# A nanobody against a DUF1653 protein, side chain by side chain

A tyrosine sits on a loop of our target, a DUF1653 domain-containing protein, between a leucine and a glycine. Its ring offers a broad surface to lean on, while the glycine, having no side chain, leaves the backbone open to hydrogen bonds. Neighbouring strands and a loop near the C-terminus complete the site.

The target sequence: MQQLQIGRVYRHFKGDYYLVEALAKDSESGEPCVIYRKLYGDGGLWVRPLAMFLSKVDREKYPDAEQEYRFALQDIPSAAGHE

The starting nanobody (VHH): QVQLVETGGGLVQPGGSLRLSCTASGFTLNDHDNRWVRQAPGKGLEWLSGIEPGSSTATYADSVKGRFTISRDNAKNTLYLQMNSLQPDDTAVYFCAAFRRTYKGGKKKLKIHLYWGQGTQVTVSS

Predicted structure:
């Protein structure tokens, strides 16, 4: 079971990296949402329901995905560059 | 060898200034998204500032806008963070990072070249 870790870097299964900055509630539905920041491009913020953020990759749609979860926690800042 | 090395940290009094440097070896910073982040004691990572590849236009977190300035010297392959008006809440380990998105293997696989320094300690205390 995966728990959200605020202030940590996650890798999306399509390859991009994100910093999780906060957990917030949708003011209308009360649904918990993850606030996360692109570590590329303009560095903008995204929002996604917590359940979707923590969900597994759809293996029927993406059979070649190299990670089990759509977002995988990374061991950063100690990580070196990779080849 | 590929690496990023941060320098310039230290002890400074409130209201003081420091300039951090981050020198890259084995790759070109201007080809990457360059970022400064920090980690305060017992806290998670906080994004501070960034510059896009080939650009001089910078973005900043609201918490440091107006006090911190990011810049890049391409001739020295070095990223800088000028920090002014430092306060105790700025105490942290400061990291530089470089990210480059590429598509290799005929666009079948996104590759991210991620380089992260070891960090440099900044302590703001009277």
């Amino acid at each position: 079971m995966q728990q959200l870790q605020i202030g940590r870097v996650y890798r999306h299964f399509k390859g991009d990296y994100y910093l999780v900055e906060a957990l917030a509630k949708d003011s209308e539905s009360g649904e918990p949402c993850v606030i996360y920041r692109k570590l590329y491009g303009d560095g903008g913020l995204w929002v996604r329901p917590l359940a979707m953020f923590l969900s597994k990759v759809d293996r029927e749609k993406y059979p070649d995905a190299e990670q089990e979860y759509r977002f995988a926690l990374q061991d950063i800042p100690s990580a070196a560059g990779h080849e | 060898q590929v690496q990023l090395v941060e320098t310039g940290g230290g002890l400074v009094q409130p209201g003081g200034s420091l300039r951090l440097s981050c020198t890259a070896s084995g790759f070109t910073l201007n080809d990457h998204d360059n970022r400064w982040v920090r980690q305060a004691p017992g806290k998670g990572l906080e994004w501070l500032s960034g510059i896009e590849p080939g650009s001089s236009t910078a973005t900043y977190a609201d918490s440091v806008k107006g006090r911190f300035t990011i810049s890049r010297d391409n001739a020295k392959n070095t990223l800088y963070l000028q920090m002014n008006s430092l306060q105790p809440d700025d105490t942290a380990v400061y990291f530089c990072a470089a990210f480059r998105r590429t598509y290799k293997g005929g666009k079948k696989k996104l590759k991210i070249h991620l380089y992260w320094g070891q960090g440099t300690q900044v302590t703001v205390s009277s």

Nothing here has been measured in a lab: the structures and the outcomes are all computed predictions. Residues are numbered sequentially along each chain, with no antibody numbering scheme. Every edit is in the binder, and each variant is compared with the template, the best design so far.

## CDR1, CDR2 and the tyrosine loop

What do R35Y in CDR1 and E52Q in CDR2 do to the starting design?

Prediction: the variant ranks better and becomes the template. Arg35 hydrogen-bonds to the backbone of target Gly41. Tyr35 keeps that bond, adds one to the backbone of target Tyr40, and lies against target Leu39 and Tyr40. Gln52 rests on Gly41 as the glutamate does, and binder Thr59 gains a bond to the backbone of target Asp42. Both the added packing and the removal of a negative charge near Asp42 may contribute.

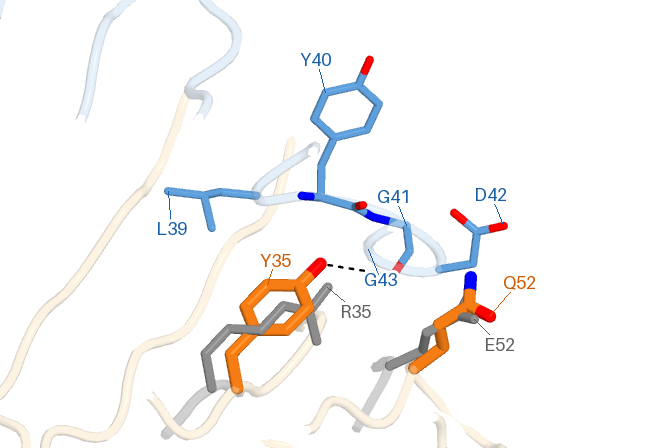
R35Y and E52Q beside target Leu39 to Gly43, with old side chains gray, new ones orange and target residues blue. Here and below, any dashes link polar atoms that lie close in one sampled model; a bond that most other predictions lack is treated as absent in the text.

What if Y35R and Q52E undo those edits while F99M changes CDR3?

Prediction: the combination is deleterious. Arg35 holds the same loop contacts as the tyrosine here, and Met99 touches target Tyr17 as well as Phe99's partner, Tyr40. Glu52 still meets target Gly41, but binder Thr59 loses its bond to target Asp42, which may be part of the cost.

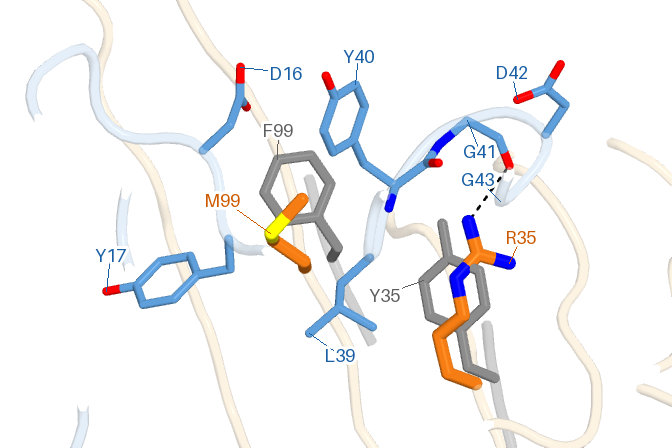
Y35R and F99M with target Asp16, Tyr17 and the loop from Leu39 to Gly43.

## Between the tyrosine loop and the strands

How does Q52E fare alongside I112V in CDR3?

Prediction: this pair is inferior by the score. Val112, one carbon smaller than isoleucine, still sits on target Gly15 and Tyr17, and residue 52 stays on target Gly41. The contacts do not explain the drop.

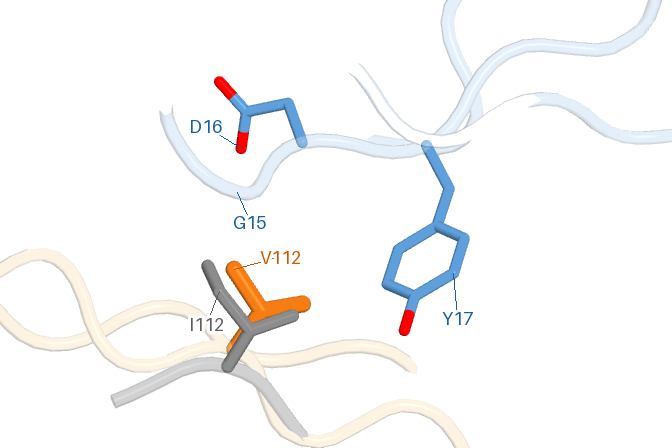
I112V beside target Gly15, Asp16 and Tyr17.

What comes of D33N in CDR1 with R101F in CDR3?

Prediction: the variant ranks far worse. In the template, Asp33 lies against target Tyr40 and bonds to the Gly41 backbone, while Arg101 forms a salt bridge with target Asp16. The variant cannot be placed reliably on the target, so its contacts are unknown. Phenylalanine cannot form a salt bridge, a plausible cause, though D33N may share the blame.

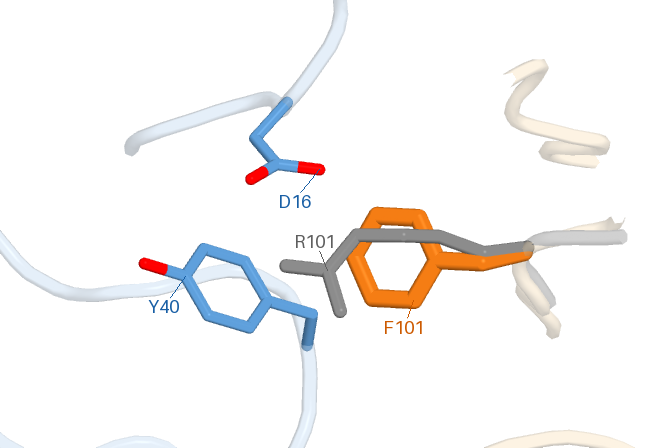
R101F laid onto the template's pose, near target Asp16 and Tyr40.

Where do T59Y in CDR2 and F99L leave the design?

Prediction: computed affinity is lower. Tyr59 presses against target Asp42 but lacks the threonine's hydrogen bond, and Leu99 meets target Tyr17 where Phe99 meets Tyr40. The binder shifts, its Gln52 leaving target Gly41 as its Tyr35 gains a bond to the backbone of target Leu39. With so much rearranged, neither edit can be singled out.

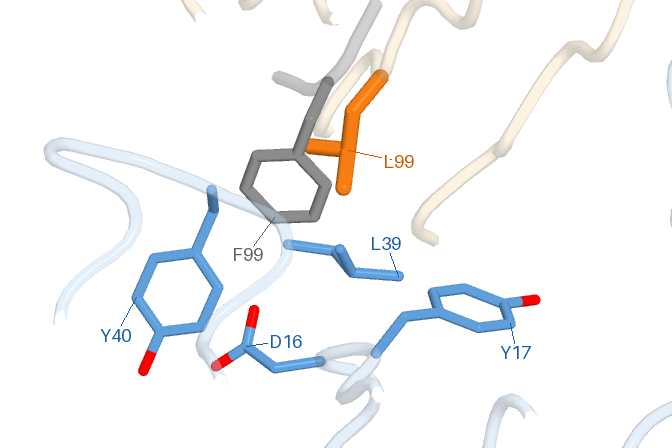
F99L among target Asp16, Tyr17, Leu39 and Tyr40.

What happens when two side chains shrink, through D33S and, in CDR3, L114A?

Prediction: the edits are neutral together, and the template stays. Ser33 only grazes target Tyr40 and Gly41 and gives up the aspartate's hydrogen bond, while Ala114 still reaches target Tyr17. Binder Phe99 moves from target Tyr40 to Leu39. New contacts, binder Gln52 with target Asp42 and binder Ile112 with target Asp16, may offset the losses.

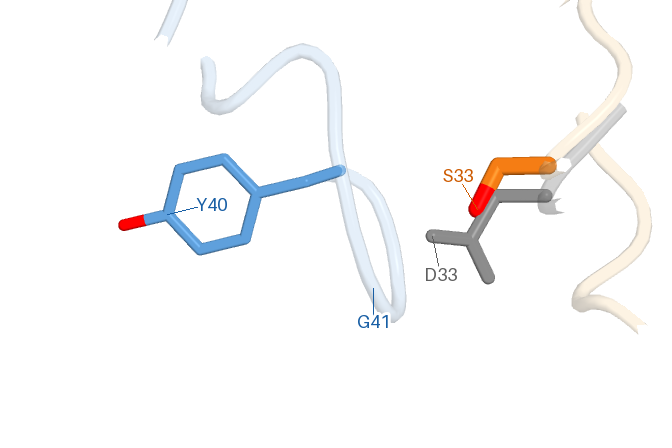
D33S next to target Tyr40 and Gly41.

And with branched residues at the same positions, D33T and L114V?

Prediction: this version ranks worse. Thr33 also loses the hydrogen bond and just brushes target Gly41, although binder Gln52 now bonds to that backbone. Val114 keeps the leucine's contact with target Tyr17. These contacts resemble those of the serine and alanine pair, so the reason for the different outcome is unclear.

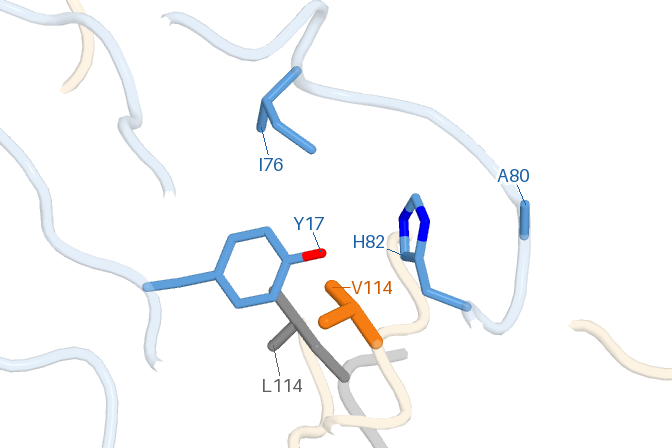
L114V with target Tyr17, Ile76, Ala80 and His82.

What does F99I do in the company of Q52E and I112V?

Prediction: the trio is superior by the score, and all three edits enter the template. Since Q52E and I112V rank worse without it, F99I makes the difference in this setting. Yet Ile99 gives up the phenylalanine's contact with target Tyr40 and only skims Leu39. Glu52 stays on target Gly41, Val112 adds target Asp16, and binder Leu110 settles on target Gly15. Perhaps isoleucine, which branches closer to the backbone than leucine or methionine, shapes CDR3 so that other residues fit more snugly.

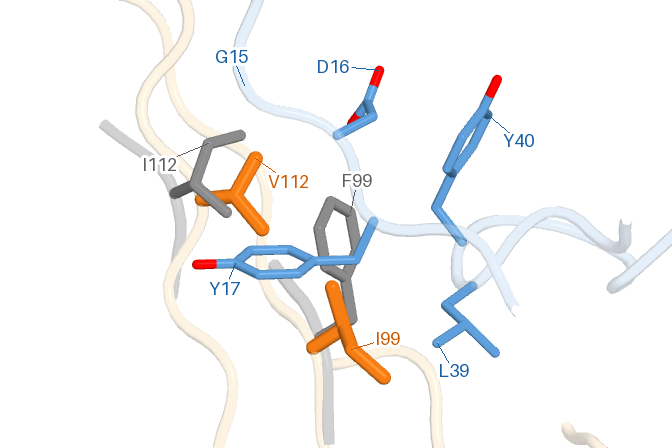
I112V and F99I with target Gly15, Asp16, Tyr17, Leu39 and Tyr40.

How does this template respond to Y35V and E52Q?

Prediction: modelled affinity is higher, and both edits are carried forward. Val35 has no lasting contact with the target, so the tyrosine's packing and hydrogen bonds along target Leu39 to Gly41 appear dispensable. Gln52 remains on Gly41, binder Thr59 gains packing against target Asp42, and binder Leu110 loosens from target Gly15. Removing a negative charge near Asp42 could help, but the contacts alone do not account for the gain.

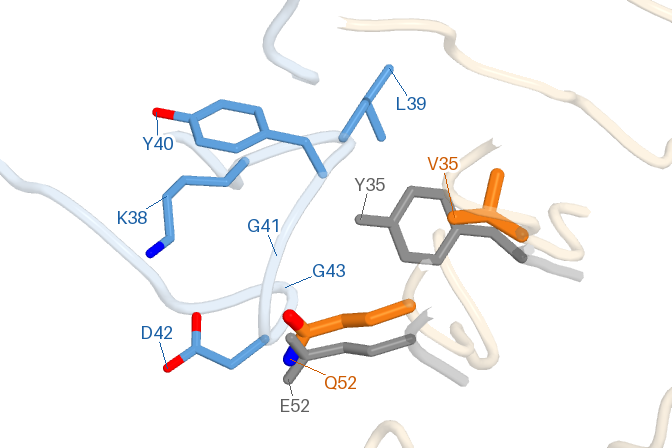
Y35V and E52Q along the target stretch from Lys38 to Gly43.

## CDR3 and the strand carrying target Asp16

What if R101L and V112R move an arginine from one CDR3 position to another?

Prediction: the swap is deleterious. Arg101 pairs with target Asp16 and lies against target Tyr40, whereas Leu101 holds neither. Arg112 takes over the salt bridge but loses the valine's contact with target Tyr17, and the binder moves. It seems to matter where the positive charge comes from.

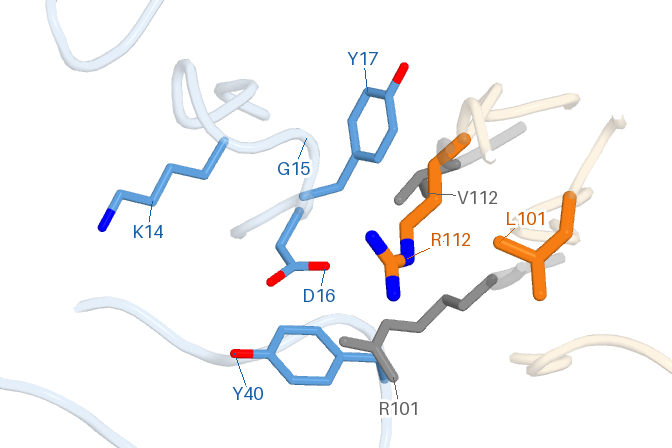
V112R and R101L with target Lys14 to Tyr17 and Tyr40.

What is the effect of R101A, K109R and Y115E, all in CDR3?

Prediction: expected affinity is lower. Ala101 reaches neither target Asp16 nor Tyr40, the pose changes, and binder Val112 also slips off Asp16. Residue 109 has no stable partner before or after, and Glu115 loses only the tyrosine's faint touch on target Ala80. That makes the missing Arg101 the likeliest cause, though it is not isolated.

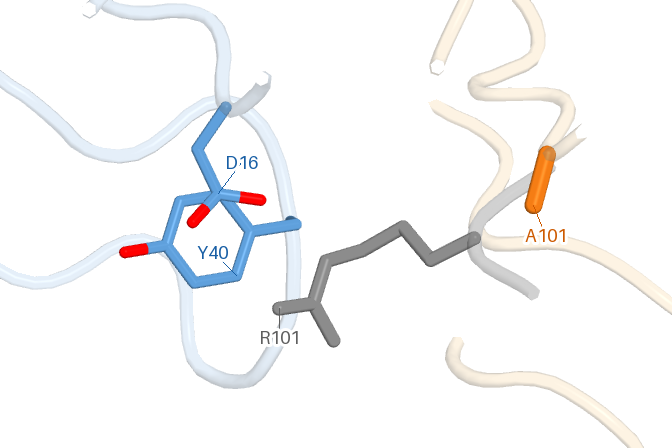
R101A facing target Asp16 and Tyr40.

How do two hydrophobic replacements, R101V and L114F, compare with the template?

Prediction: they are far inferior by the score. Phe114 covers target Tyr17 and Ile76, as leucine does, but Val101 loses both of the arginine's partners. The binder is displaced, and its Val112 leaves target Asp16. The lost salt bridge probably matters, and the bulkier ring at 114 may add to the cost.

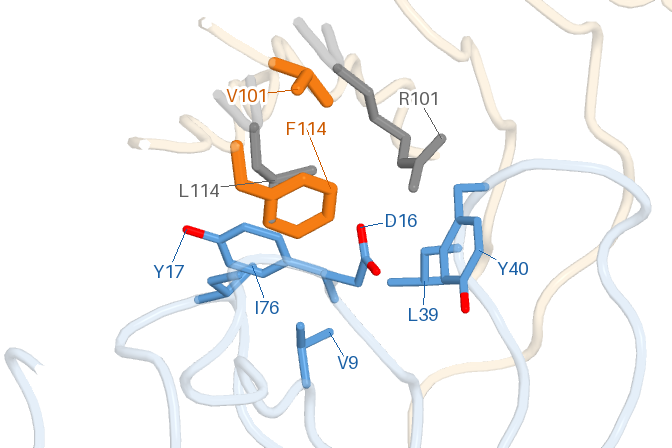
L114F and R101V with target Val9, Asp16, Tyr17, Leu39, Tyr40 and Ile76.

## Across the site, from loops to strands

What follows from D33Y, T59Y and Y115I?

Prediction: the ranking is about the same, and the edits are not kept. Tyr33 spreads over target Leu39, Tyr40 and Gly41, and Tyr59 rests on target Asp42, each giving up a hydrogen bond to the loop's backbone. Ile115 loses a marginal contact with target Ala80. Aromatic packing may roughly repay the lost bonds.

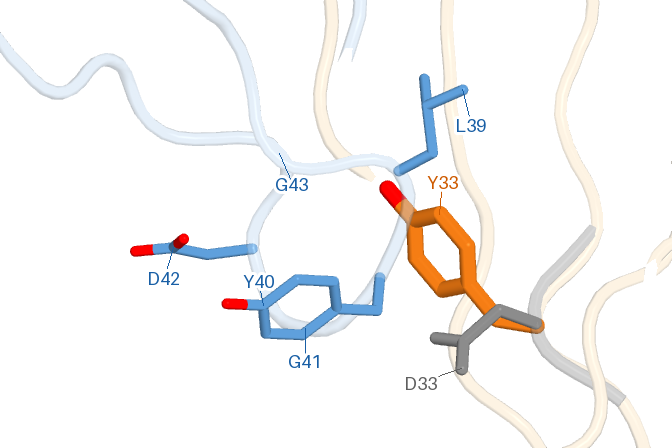
D33Y against the target loop from Leu39 to Gly43.

Do the conservative edits V112L and Y115F change anything?

Prediction: yes, the variant ranks worse. Leu112 keeps target Gly15 and Asp16 but trades packing on Tyr17 for a hydrogen bond involving the backbone, and Phe115 loses the light touch on target Ala80. As the binder repositions, its Arg101 parts from target Asp16 and Tyr40, and its Trp116 from target Ile76. The longer side chain at 112 may be pushing unedited residues out of place.

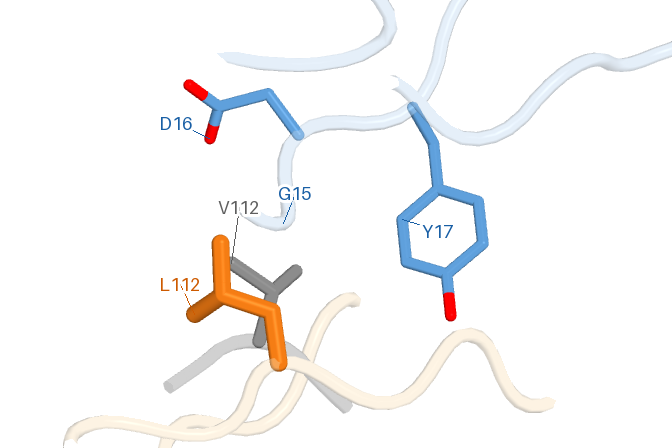
V112L beside target Gly15, Asp16 and Tyr17.

What about R101K, which keeps the positive charge, together with L114M?

Prediction: affinity is computed to be lower. Lys101 preserves the salt bridge to target Asp16 but not the contact with Tyr40. Met114 stays on target Tyr17 and exchanges Ile76 for Leu39, while binder Val112 loses Asp16. Arginine's flat, far-reaching tip may offer more than charge, although the methionine could also be responsible.

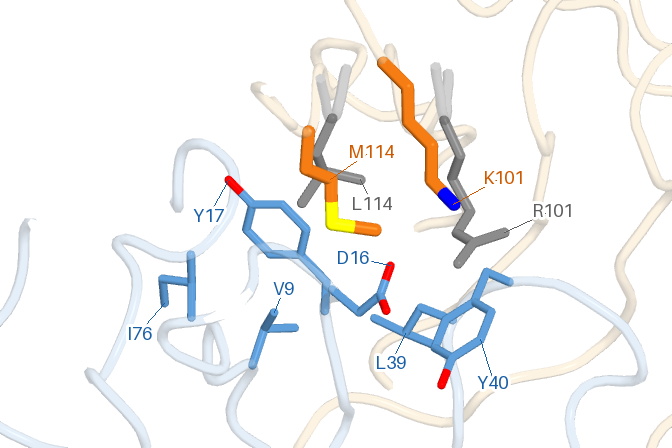
L114M and R101K with target Val9, Asp16, Tyr17, Leu39, Tyr40 and Ile76.

Does it matter if two CDR3 leucines become isoleucines, L110I and L114I?

Prediction: the change is neutral, and the template keeps its leucines. Residue 110 only brushes the target around Lys14 and Asp16 in either form. Ile114 holds target Tyr17 but releases Ile76, which binder Leu45 picks up, and binder Phe95 leaves target Pro77. This hydrophobic patch seems to tolerate some reshuffling.

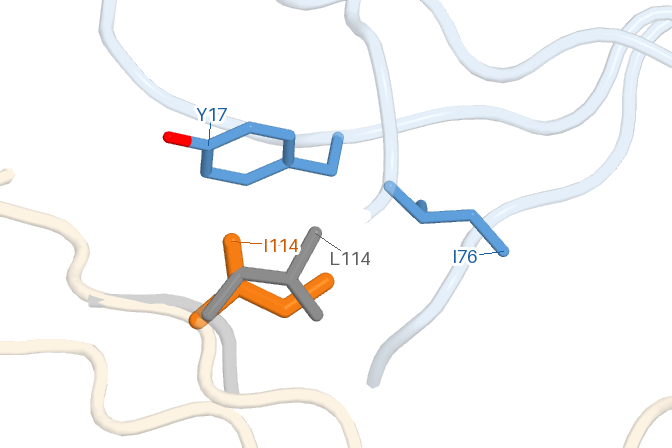
L114I next to target Tyr17 and Ile76.

How does the design fare with Q52S, R101Y and Y115R?

Prediction: the set is strongly deleterious. Tyr101 hydrogen-bonds to target Asp16 and touches both it and Tyr40, but has no charge for a salt bridge. Ser52 hardly reaches target Gly41, and Arg115 finds no stable partner. In the altered pose, binder Val112 and Trp116 lose target Asp16 and Ile76 respectively. A neutral hydrogen bond may be a poor substitute for the ion pair, though the other edits cloud the comparison.

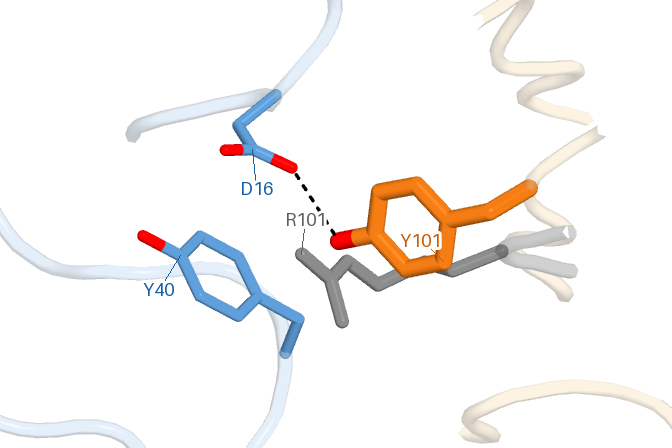
R101Y with target Asp16 and Tyr40.

What results from combining D33F, R101K and K109H?

Prediction: modelled affinity is much lower. Lys101 keeps both of the arginine's contacts this time, and residue 109 still has no lasting partner. Phe33 lies on target Tyr40 and Gly41 without the aspartate's hydrogen bond. The binder shifts, taking its Gln52 off target Gly41 and its Val112 off target Asp16. The contacts only partly explain so large a drop, but they suggest that the salt bridge alone is not enough.

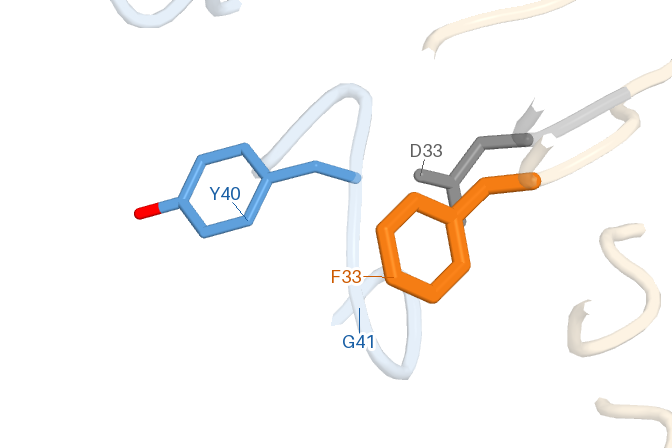
D33F beside target Tyr40 and Gly41.

## The whole interface

The best design overall is the template formed by Y35V and E52Q. It differs from the start by R35V, E52Q, F99I and I112V, ranks far better, and has a confidently predicted interface.

Its sequence: QVQLVETGGGLVQPGGSLRLSCTASGFTLNDHDNVWVRQAPGKGLEWLSGIQPGSSTATYADSVKGRFTISRDNAKNTLYLQMNSLQPDDTAVYFCAAIRRTYKGGKKKLKVHLYWGQGTQVTVSS

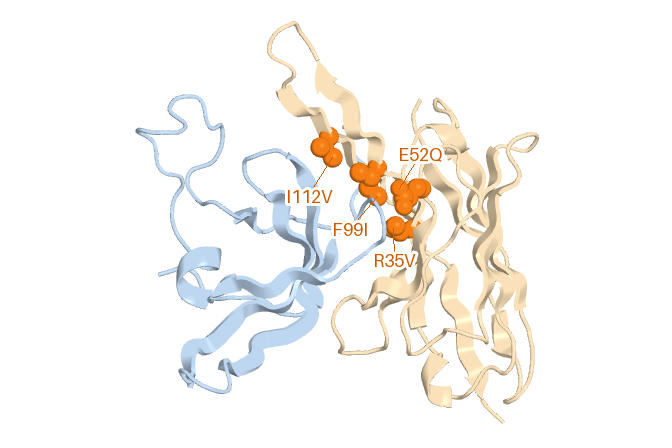
The final complex, with the target pale blue, the binder pale orange and side chains that differ from the start as orange spheres.

In CDR3, the predictions favor arginine at 101, pairing with target Asp16 while leaning on Tyr40. Every variant that replaces it ranks worse, even with lysine, though each carries other edits too. They also favor isoleucine at 99, a compact valine at 112 over target Gly15 to Tyr17, and an aliphatic residue such as leucine at 114 against target Tyr17 and Ile76.

Along the tyrosine loop, the preferred design uses Asp33 and Thr59 to bond to the target backbone, with uncharged Gln52 on target Gly41 and a small valine at 35. The unedited framework supplies a largely hydrophobic surface: Leu45 meets target Gly7 and Leu19, Trp47 meets target Arg37 and Gly43, and Phe95 and Trp116 gather around target Pro77.

The changes to avoid, by these predictions, are removing or relocating Arg101, putting longer side chains at 112, and combinations that displace the binder, since every variant with a shifted pose ranks worse. A side chain that touches little can still be the favored choice, so each edit is best judged by how the whole interface sits afterwards.